# Mutating a minibinder against glutaredoxin-1

The target was glutaredoxin-1 from Boreoeutheria.

Target sequence: LLMPDSVQPRSVAQAFVNSKIQSRNVVVFINPTCPYCRRTQELLSQLPFKEGLLEFVNITANGNTTEIQDYLQQLTGARTLPRVFIGKE

Starting binder sequence: MSVEEIRKEFRKMIKKIRYYAENADDLDEDEIEELKILLHVFREELKIFSSPRVRDLLAGAGEELDEAFIEEMKDFLDEIMEKLGFSDEDIDQ

Modelled complex:
Amino acid sequence: LLMPDSVQPRSVAQAFVNSKIQSRNVVVFINPTCPYCRRTQELLSQLPFKEGLLEFVNITANGNTTEIQDYLQQLTGARTLPRVFIGKE
Amino acid sequence: MSVEEIRKEFRKMIKKIRYYAENADDLDEDEIEELKILLHVFREELKIFSSPRVRDLLAGAGEELDEAFIEEMKDFLDEIMEKLGFSDEDIDQ
């Protein structure tokens, strides 16, 4: 597809992130090697969320970790994780 | 009691954040970095519990975090950020 919106993804990593944050889910980007990411994931997993409302996205799962973090930094101004996006209501 | 665990964890973060904020002039580089990370985590988790959809879901399941607690957490974050002179960019490394 050629002439999309105001932002056109330039890589697989950008398309991946965009697909997650455009959902209706509460999305938490995590790196499992980060202690605070694990703490947040463990804490939130105790809550009675229906599958599909709360989604943890492991940025190391697809081998594009640096590109994903670079894009998160471009979107939010920072690459620090965990990073929460609240889906559209 | 999952929601009680959430309250306990927020209060643990508050205690550590207050300790660092009250001693901000004496912190070494590692402690400043941890303070910034704690503020980041606090802010990100608070986003979740401030979402009306999340709060409605929890209330429907009998696990409500009451409005007063959420407002207390928001007030705490505002207080600490103002005290430290931090913007969102300062903790968004």

All the structures and effects on binding that follow were computed predictions, not measurements.

1. We began with p.Leu38Gly+p.His40Asn, both in the binder's second helix, and the design scored below the starting baseline. Leu38 had rested against the target's Tyr36, and glycine gave up that contact. Asn40 still hydrogen-bonded to target Thr80 and Pro82, as histidine had, and added a bond to Arg83. Glycine leaves the aromatic ring less covered and favors helices poorly, so it was the likelier culprit, although the mutations were not separated.

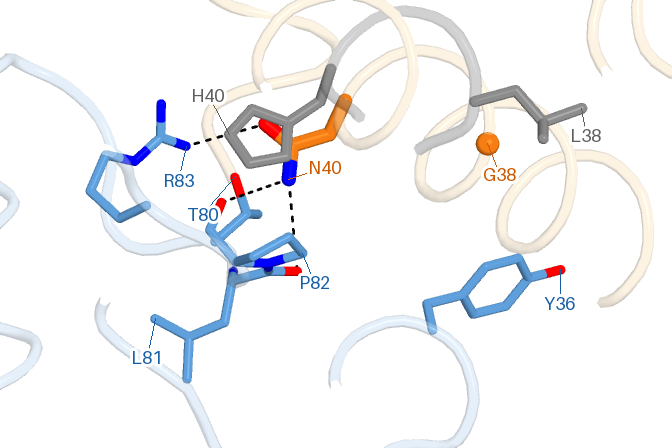
The mutations p.His40Asn and p.Leu38Gly near target Tyr36, Thr80, Pro82 and Arg83, with old side chains gray, new ones orange and target residues blue. Throughout, dashed lines are the polar contacts of just the one model drawn; the text follows the consensus of the predictions, so the two can differ.

2. With p.Glu5His+p.Glu45Ser+p.Ala61Trp, spread over the first three helices, the modelled interface deteriorated sharply. His5 gained a hydrogen bond to target Gln46, and Trp61 reached target Leu47 as well as Pro48. Glu45, however, had formed a salt bridge with target Arg39 and a hydrogen bond with Thr40, whereas serine only grazed the surface. The short side chain may have left this spot underfilled, or the bulky tryptophan may have shifted its neighbors.

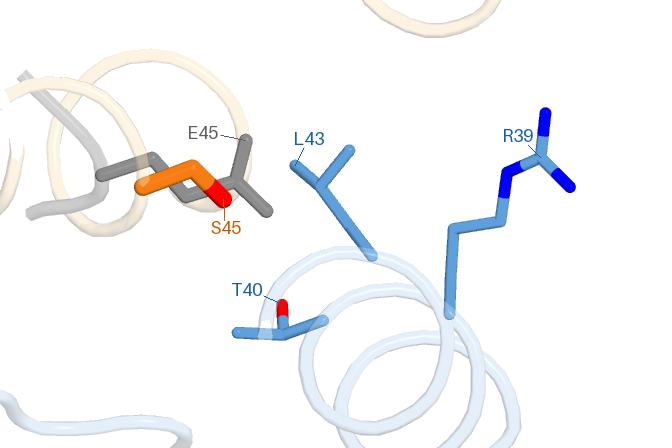
The mutation p.Glu45Ser beside target Arg39, Thr40 and Leu43.

3. Next came p.Glu5Lys+p.Glu44Val+p.Leu58Phe, which was predicted to destabilize the complex. Position 5 stayed at the fringe. In helix 2, Glu44 had paired with target Arg83 and hydrogen-bonded to the backbone of Val84. Valine can do neither, and it simply leaned on Val84. In helix 3, Phe58 kept target Leu47 but lost Pro48. Removing a carboxylate from beside the arginine plausibly contributed most.

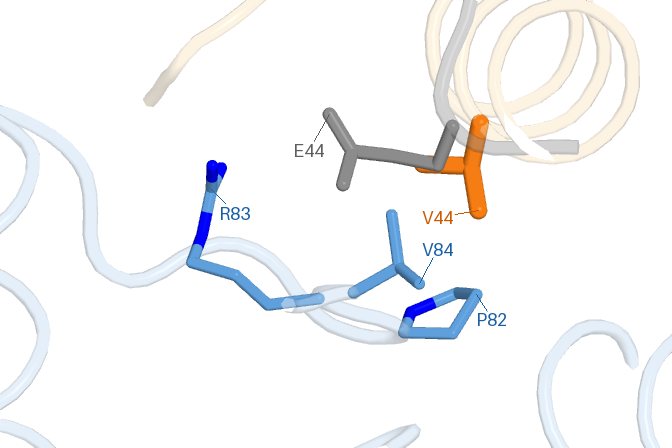
The mutation p.Glu44Val beside target Pro82, Arg83 and Val84.

4. The design p.Glu9Met+p.Gln93Thr scored far below the baseline. Glu9, in helix 1, had lain against target Leu43 while forming a salt bridge with Arg39. Methionine preserved only the nonpolar contact. At the binder's C-terminus, Thr93 added a backbone hydrogen bond to target Thr80. A long, uncharged replacement may have been a poor partner for Arg39, though the terminal mutation could not be cleared.

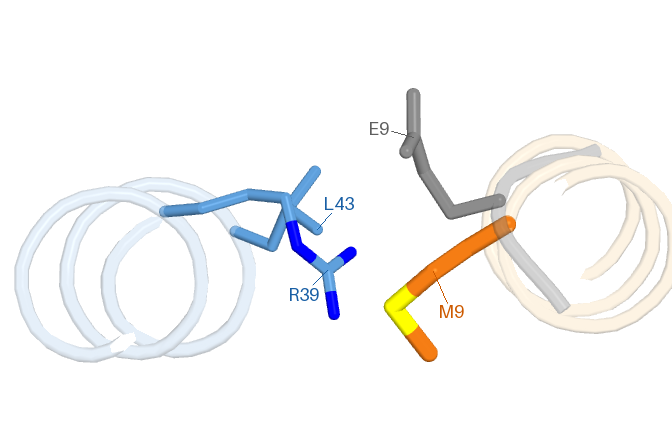
The mutation p.Glu9Met beside target Arg39 and Leu43.

5. For p.Glu9Phe+p.Met13Glu+p.Leu58Val, the prediction was a strongly destabilized complex. Both helix 1 mutations let go of target Arg39: Phe9 touched only Leu43, and Glu13 found no steady partner despite its complementary charge. In helix 3, the shorter Val58 retained target Pro48 but not Leu47. Binder Glu45 also lost its hold on target Thr40, so several losses probably added up.

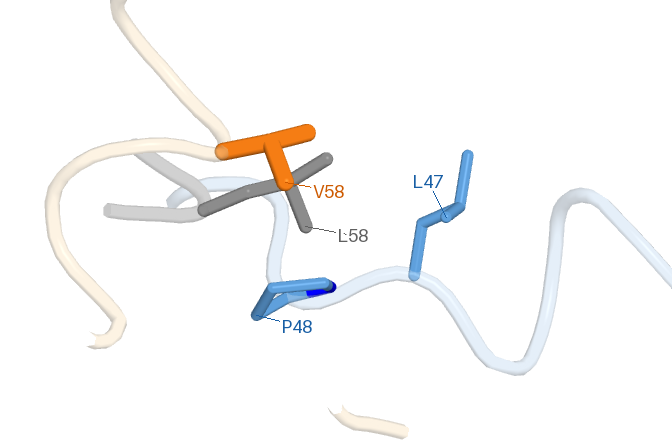
The mutation p.Leu58Val beside target Leu47 and Pro48.

6. The helix 1 combination p.Ser2Asn+p.Glu5Met+p.Glu9Ala scored level with the baseline and was not kept. Asn2 lost the serine's contacts with target Gln46, while Met5 settled against that residue. Ala9 gave up the salt bridge but still touched target Leu43, and a backbone hydrogen bond to Arg39 appeared. The salt bridge was therefore dispensable in this setting. Perhaps alanine fitted where larger replacements had not, or Met5 compensated.

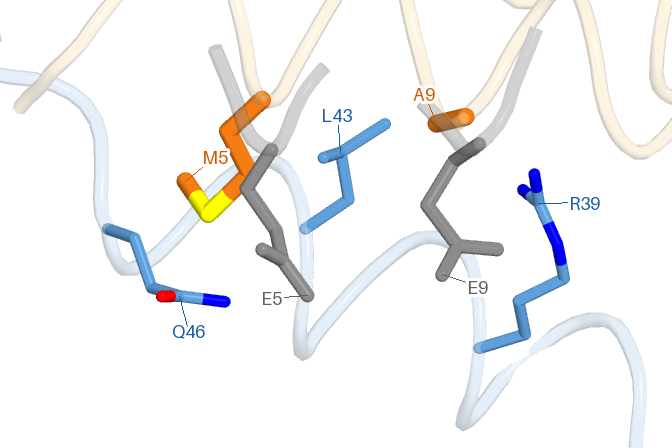
The mutations p.Glu9Ala and p.Glu5Met near target Arg39, Leu43 and Gln46.

7. With p.Glu5Lys+p.Leu57Met, the modelled interface improved, and this design became the baseline. Lys5, like the glutamate before it, only brushed target Leu43 and Gln46. In helix 3, Met57 kept the leucine's contacts with target Phe49 and Leu53 and extended to Pro48, although binder Leu58 and Glu63 lost contacts nearby. A flexible, unbranched side chain plausibly suited this hydrophobic loop, but the lysine's share remained unknown.

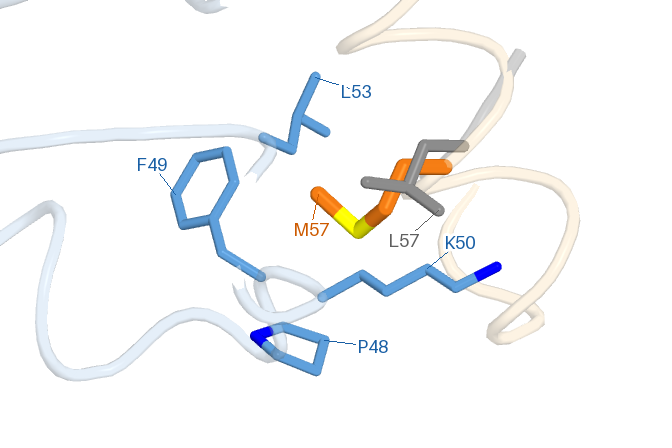
The mutation p.Leu57Met among target Pro48, Phe49, Lys50 and Leu53.

8. The pair p.Met13Phe+p.Asp92Asn made no appreciable difference against the new baseline and was set aside. In helix 1, Phe13 lay against target Arg39, which methionine had only skimmed in that baseline. In helix 5, Asn92 touched target Gly77 in addition to Ala78. Meanwhile, binder Val41 slipped off target Pro82, so small gains and losses may have cancelled.

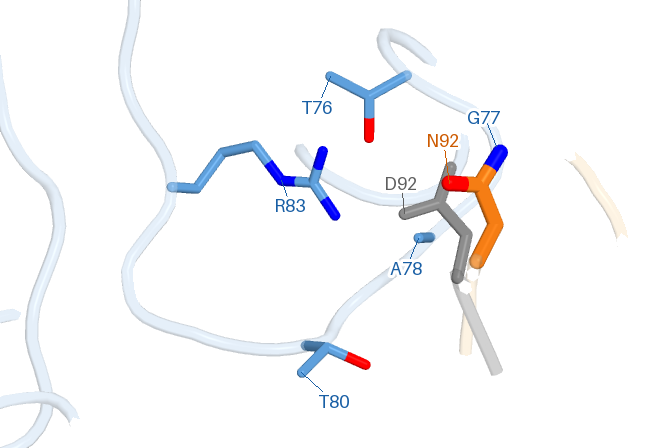
The mutation p.Asp92Asn near target Gly77, Ala78, Thr80 and Arg83.

9. The design p.Glu45Leu+p.Leu65Ile+p.Ile70Ala scored about the same as the baseline, which stayed in place. Binder positions 65, in a loop, and 70, in helix 4, had no steady target contact before or after. Leu45 exchanged the glutamate's hydrogen bond to target Thr40 for a hydrophobic contact with Leu44. Given the earlier serine result, adequate bulk seemed to matter more here than charge.

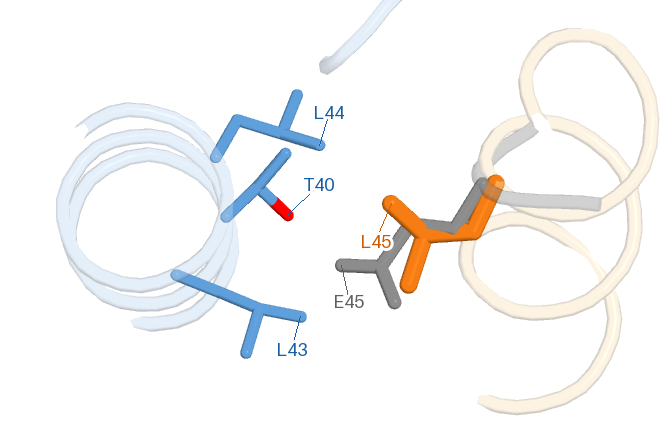
The mutation p.Glu45Leu beside target Thr40, Leu43 and Leu44.

10. The mutations p.Glu9Tyr+p.Leu38Phe were together predicted to destabilize the complex. Tyr9 stayed against target Leu43 but lost the salt bridge to Arg39. Phe38 reached that arginine while keeping target Tyr36, and farther along helix 2, His40 lost its hydrogen bond to target Thr80. The added aromatic bulk around Arg39 may have displaced the helices slightly.

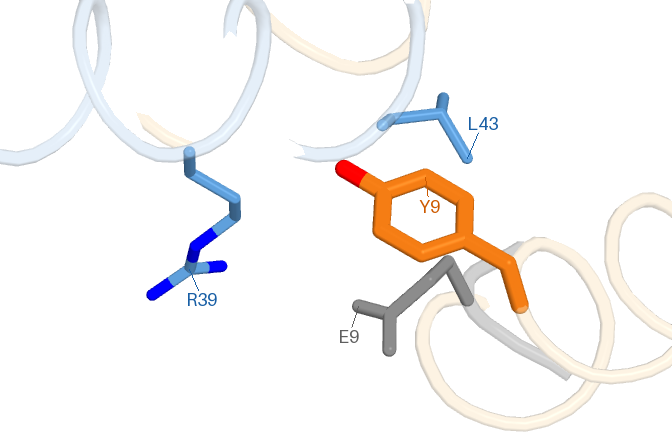
The mutation p.Glu9Tyr beside target Arg39 and Leu43.

11. Under p.Glu34Ala+p.Glu44Asp+p.Asp92Glu, the modelled interface deteriorated greatly. Ala34, early in helix 2, could not make the glutamate's hydrogen bond to target Tyr36. Asp44 kept the charge but, being one carbon shorter, lost both the salt bridge to target Arg83 and the bond to Val84's backbone. Glu92 did pair with Arg83, yet binder His40 and Lys47 lost their bonds to target Thr80 and Val84. A salt bridge from the terminal helix apparently could not replace the network along helix 2.

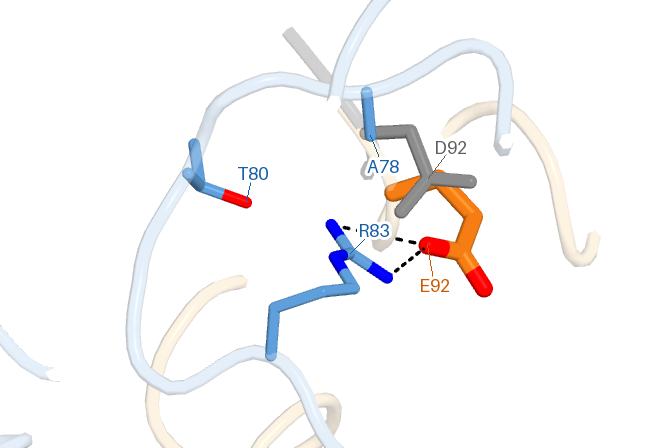
The mutation p.Asp92Glu near target Ala78, Thr80 and Arg83.

12. The design p.Glu9Asp+p.Ile48Arg fell far below the baseline. No reliable binding arrangement was predicted, so the new contacts could not be read. Ile48, in helix 2, had nestled among target Val26, Leu44 and Val84, where burying a long, charged arginine would be expected to be costly. Shortening Glu9 may also have disturbed its pairing with target Arg39.

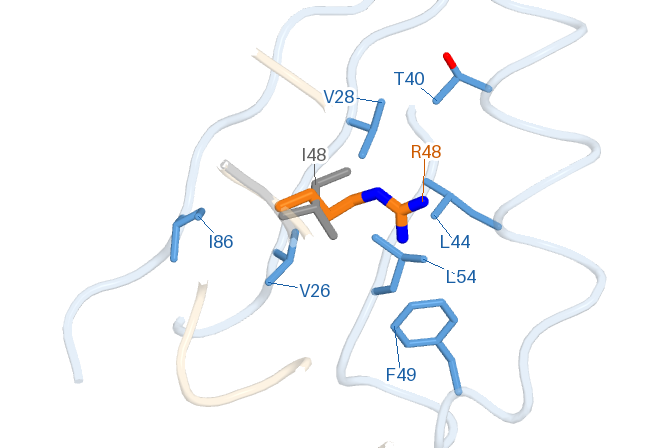
The mutation p.Ile48Arg, laid onto the earlier design's pose, among target Val26, Val28, Leu44, Phe49 and Ile86.

13. The combination p.Ile37Gln+p.His40Asn+p.Asp92Asn was predicted to stabilize the complex and took over as the baseline. In helix 2, Gln37 rested against target Tyr36 as isoleucine had. Histidine at position 40 had bonded to the backbone of target Thr80 and Pro82, whereas asparagine engaged Thr80, Arg83 and the backbone of Leu81 and Pro82. Asn92 added hydrogen bonds to the backbone of target Gly77 and, through its own backbone, Arg79. Amides both donate and accept hydrogen bonds, which plausibly suited this loop. Each asparagine had appeared earlier without a gain, however, so the benefit seemed to depend on the accompanying residues.

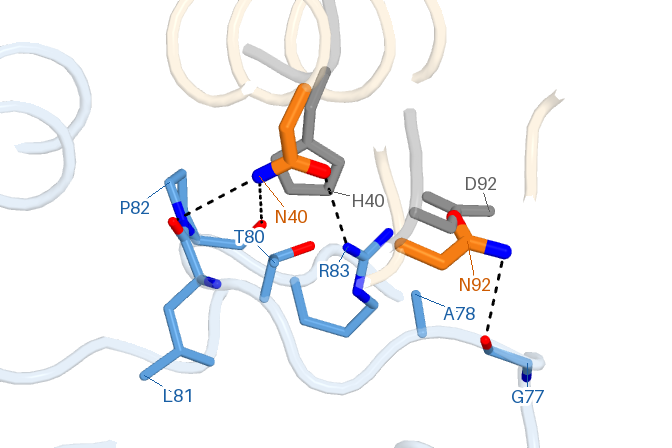
The mutations p.His40Asn and p.Asp92Asn near target Gly77, Ala78, Thr80, Leu81, Pro82 and Arg83.

14. Against that baseline, p.Glu9Gln+p.Glu34Trp+p.Glu45Asp scored far lower. Gln9 reduced the salt bridge with target Arg39 to a hydrogen bond. Trp34 lost all steady contact with target Tyr36, and Asp45 still bonded to target Thr40 but no longer fitted snugly against it. Removing the glutamate at position 34 and shortening residue 45 had each accompanied a large drop before, and either could have contributed here.

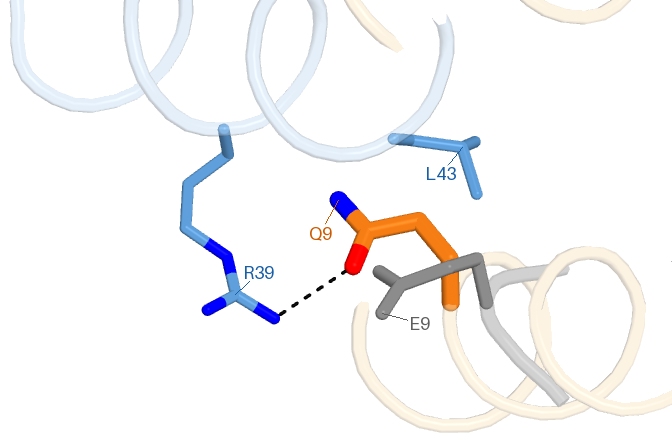
The mutation p.Glu9Gln beside target Arg39 and Leu43.

15. With p.Phe49Trp+p.Ser51Arg, the modelled interface deteriorated. Binder Phe49, at the end of helix 2, had touched target Leu43, Leu44 and Leu47, and tryptophan lost Leu43. In the following loop, Arg51 lay against target Ile86 just as serine had, while binder Arg53 lost its bond to the backbone of target Lys88. The larger side chains may have fitted less well, and neither found a new partner.

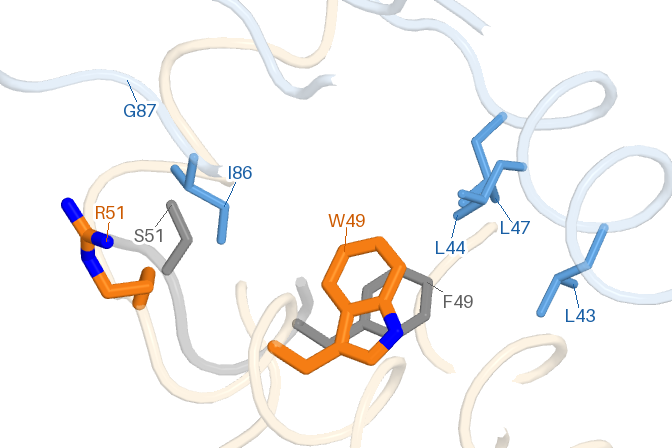
The mutations p.Phe49Trp and p.Ser51Arg near target Leu43, Leu44, Leu47, Ile86 and Gly87.

16. The design p.Phe49Leu+p.Arg53Asn scored below the baseline. Binder Leu49 made no steady contact with the target leucines that phenylalanine had covered. In helix 3, Arg53 had hydrogen-bonded to the backbone of target Arg24, Gly87 and Lys88, whereas asparagine merely touched Glu89. Both replacements probably lacked the necessary reach, and added contacts along helix 1 did not make up for them.

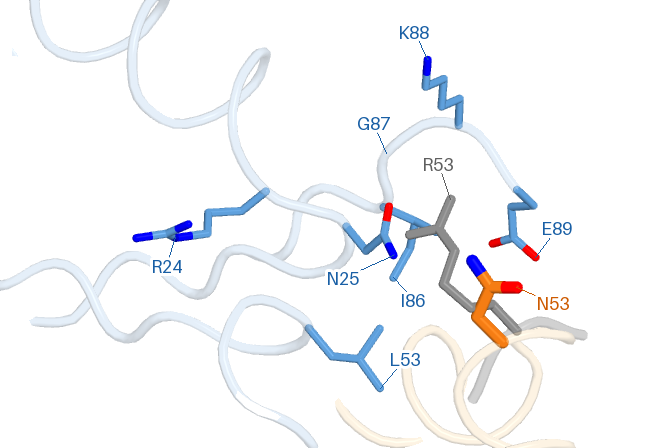
The mutation p.Arg53Asn near target Arg24, Leu53, Gly87, Lys88 and Glu89.

The best design overall was design 13, carrying p.Glu5Lys+p.Ile37Gln+p.His40Asn+p.Leu57Met+p.Asp92Asn. It scored far above the starting binder, and its interface was predicted with confidence.

Final binder sequence: MSVEKIRKEFRKMIKKIRYYAENADDLDEDEIEELKQLLNVFREELKIFSSPRVRDMLAGAGEELDEAFIEEMKDFLDEIMEKLGFSDEDINQ

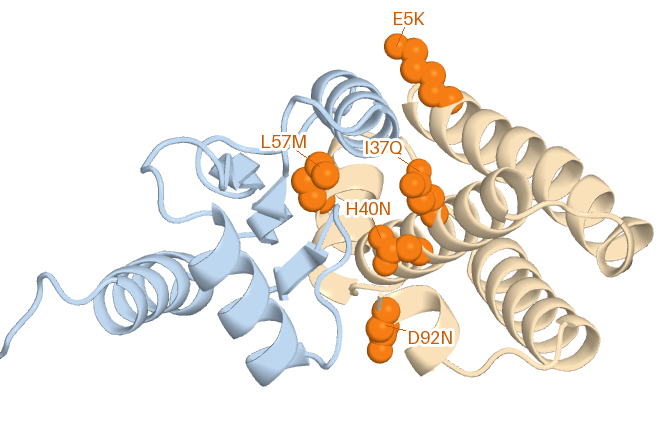
The final complex, with the target pale blue, the binder pale orange and the side chains that differ from the start shown as orange spheres.

So what did this target want? Because mutations always came in groups, the lessons for single positions were inferences. The predictions favored a well-fitted hydrophobic center, with binder Ile48 against target Leu44 and Val84, binder Phe49 over the target's helical leucines, and binder Met57 and Leu58 along the loop around target Pro48.

Around that center, they favored polar side chains of the right length: binder Glu44 for target Arg83 and Val84, binder Arg53 for the backbone near target Gly87, and binder Glu34, alongside Leu38, for target Tyr36. Asparagines at binder positions 40 and 92, together with Gln37, suited the target stretch from Gly77 to Arg83. Binder position 45 accepted glutamate or leucine, and position 9 fared best with glutamate or, in one combination, alanine.

The predictions argued against a buried charge at binder position 48, shortened side chains at 44, 45 and 53, glycine at 38, bulky replacements at 9, and either a larger or a smaller residue at 49.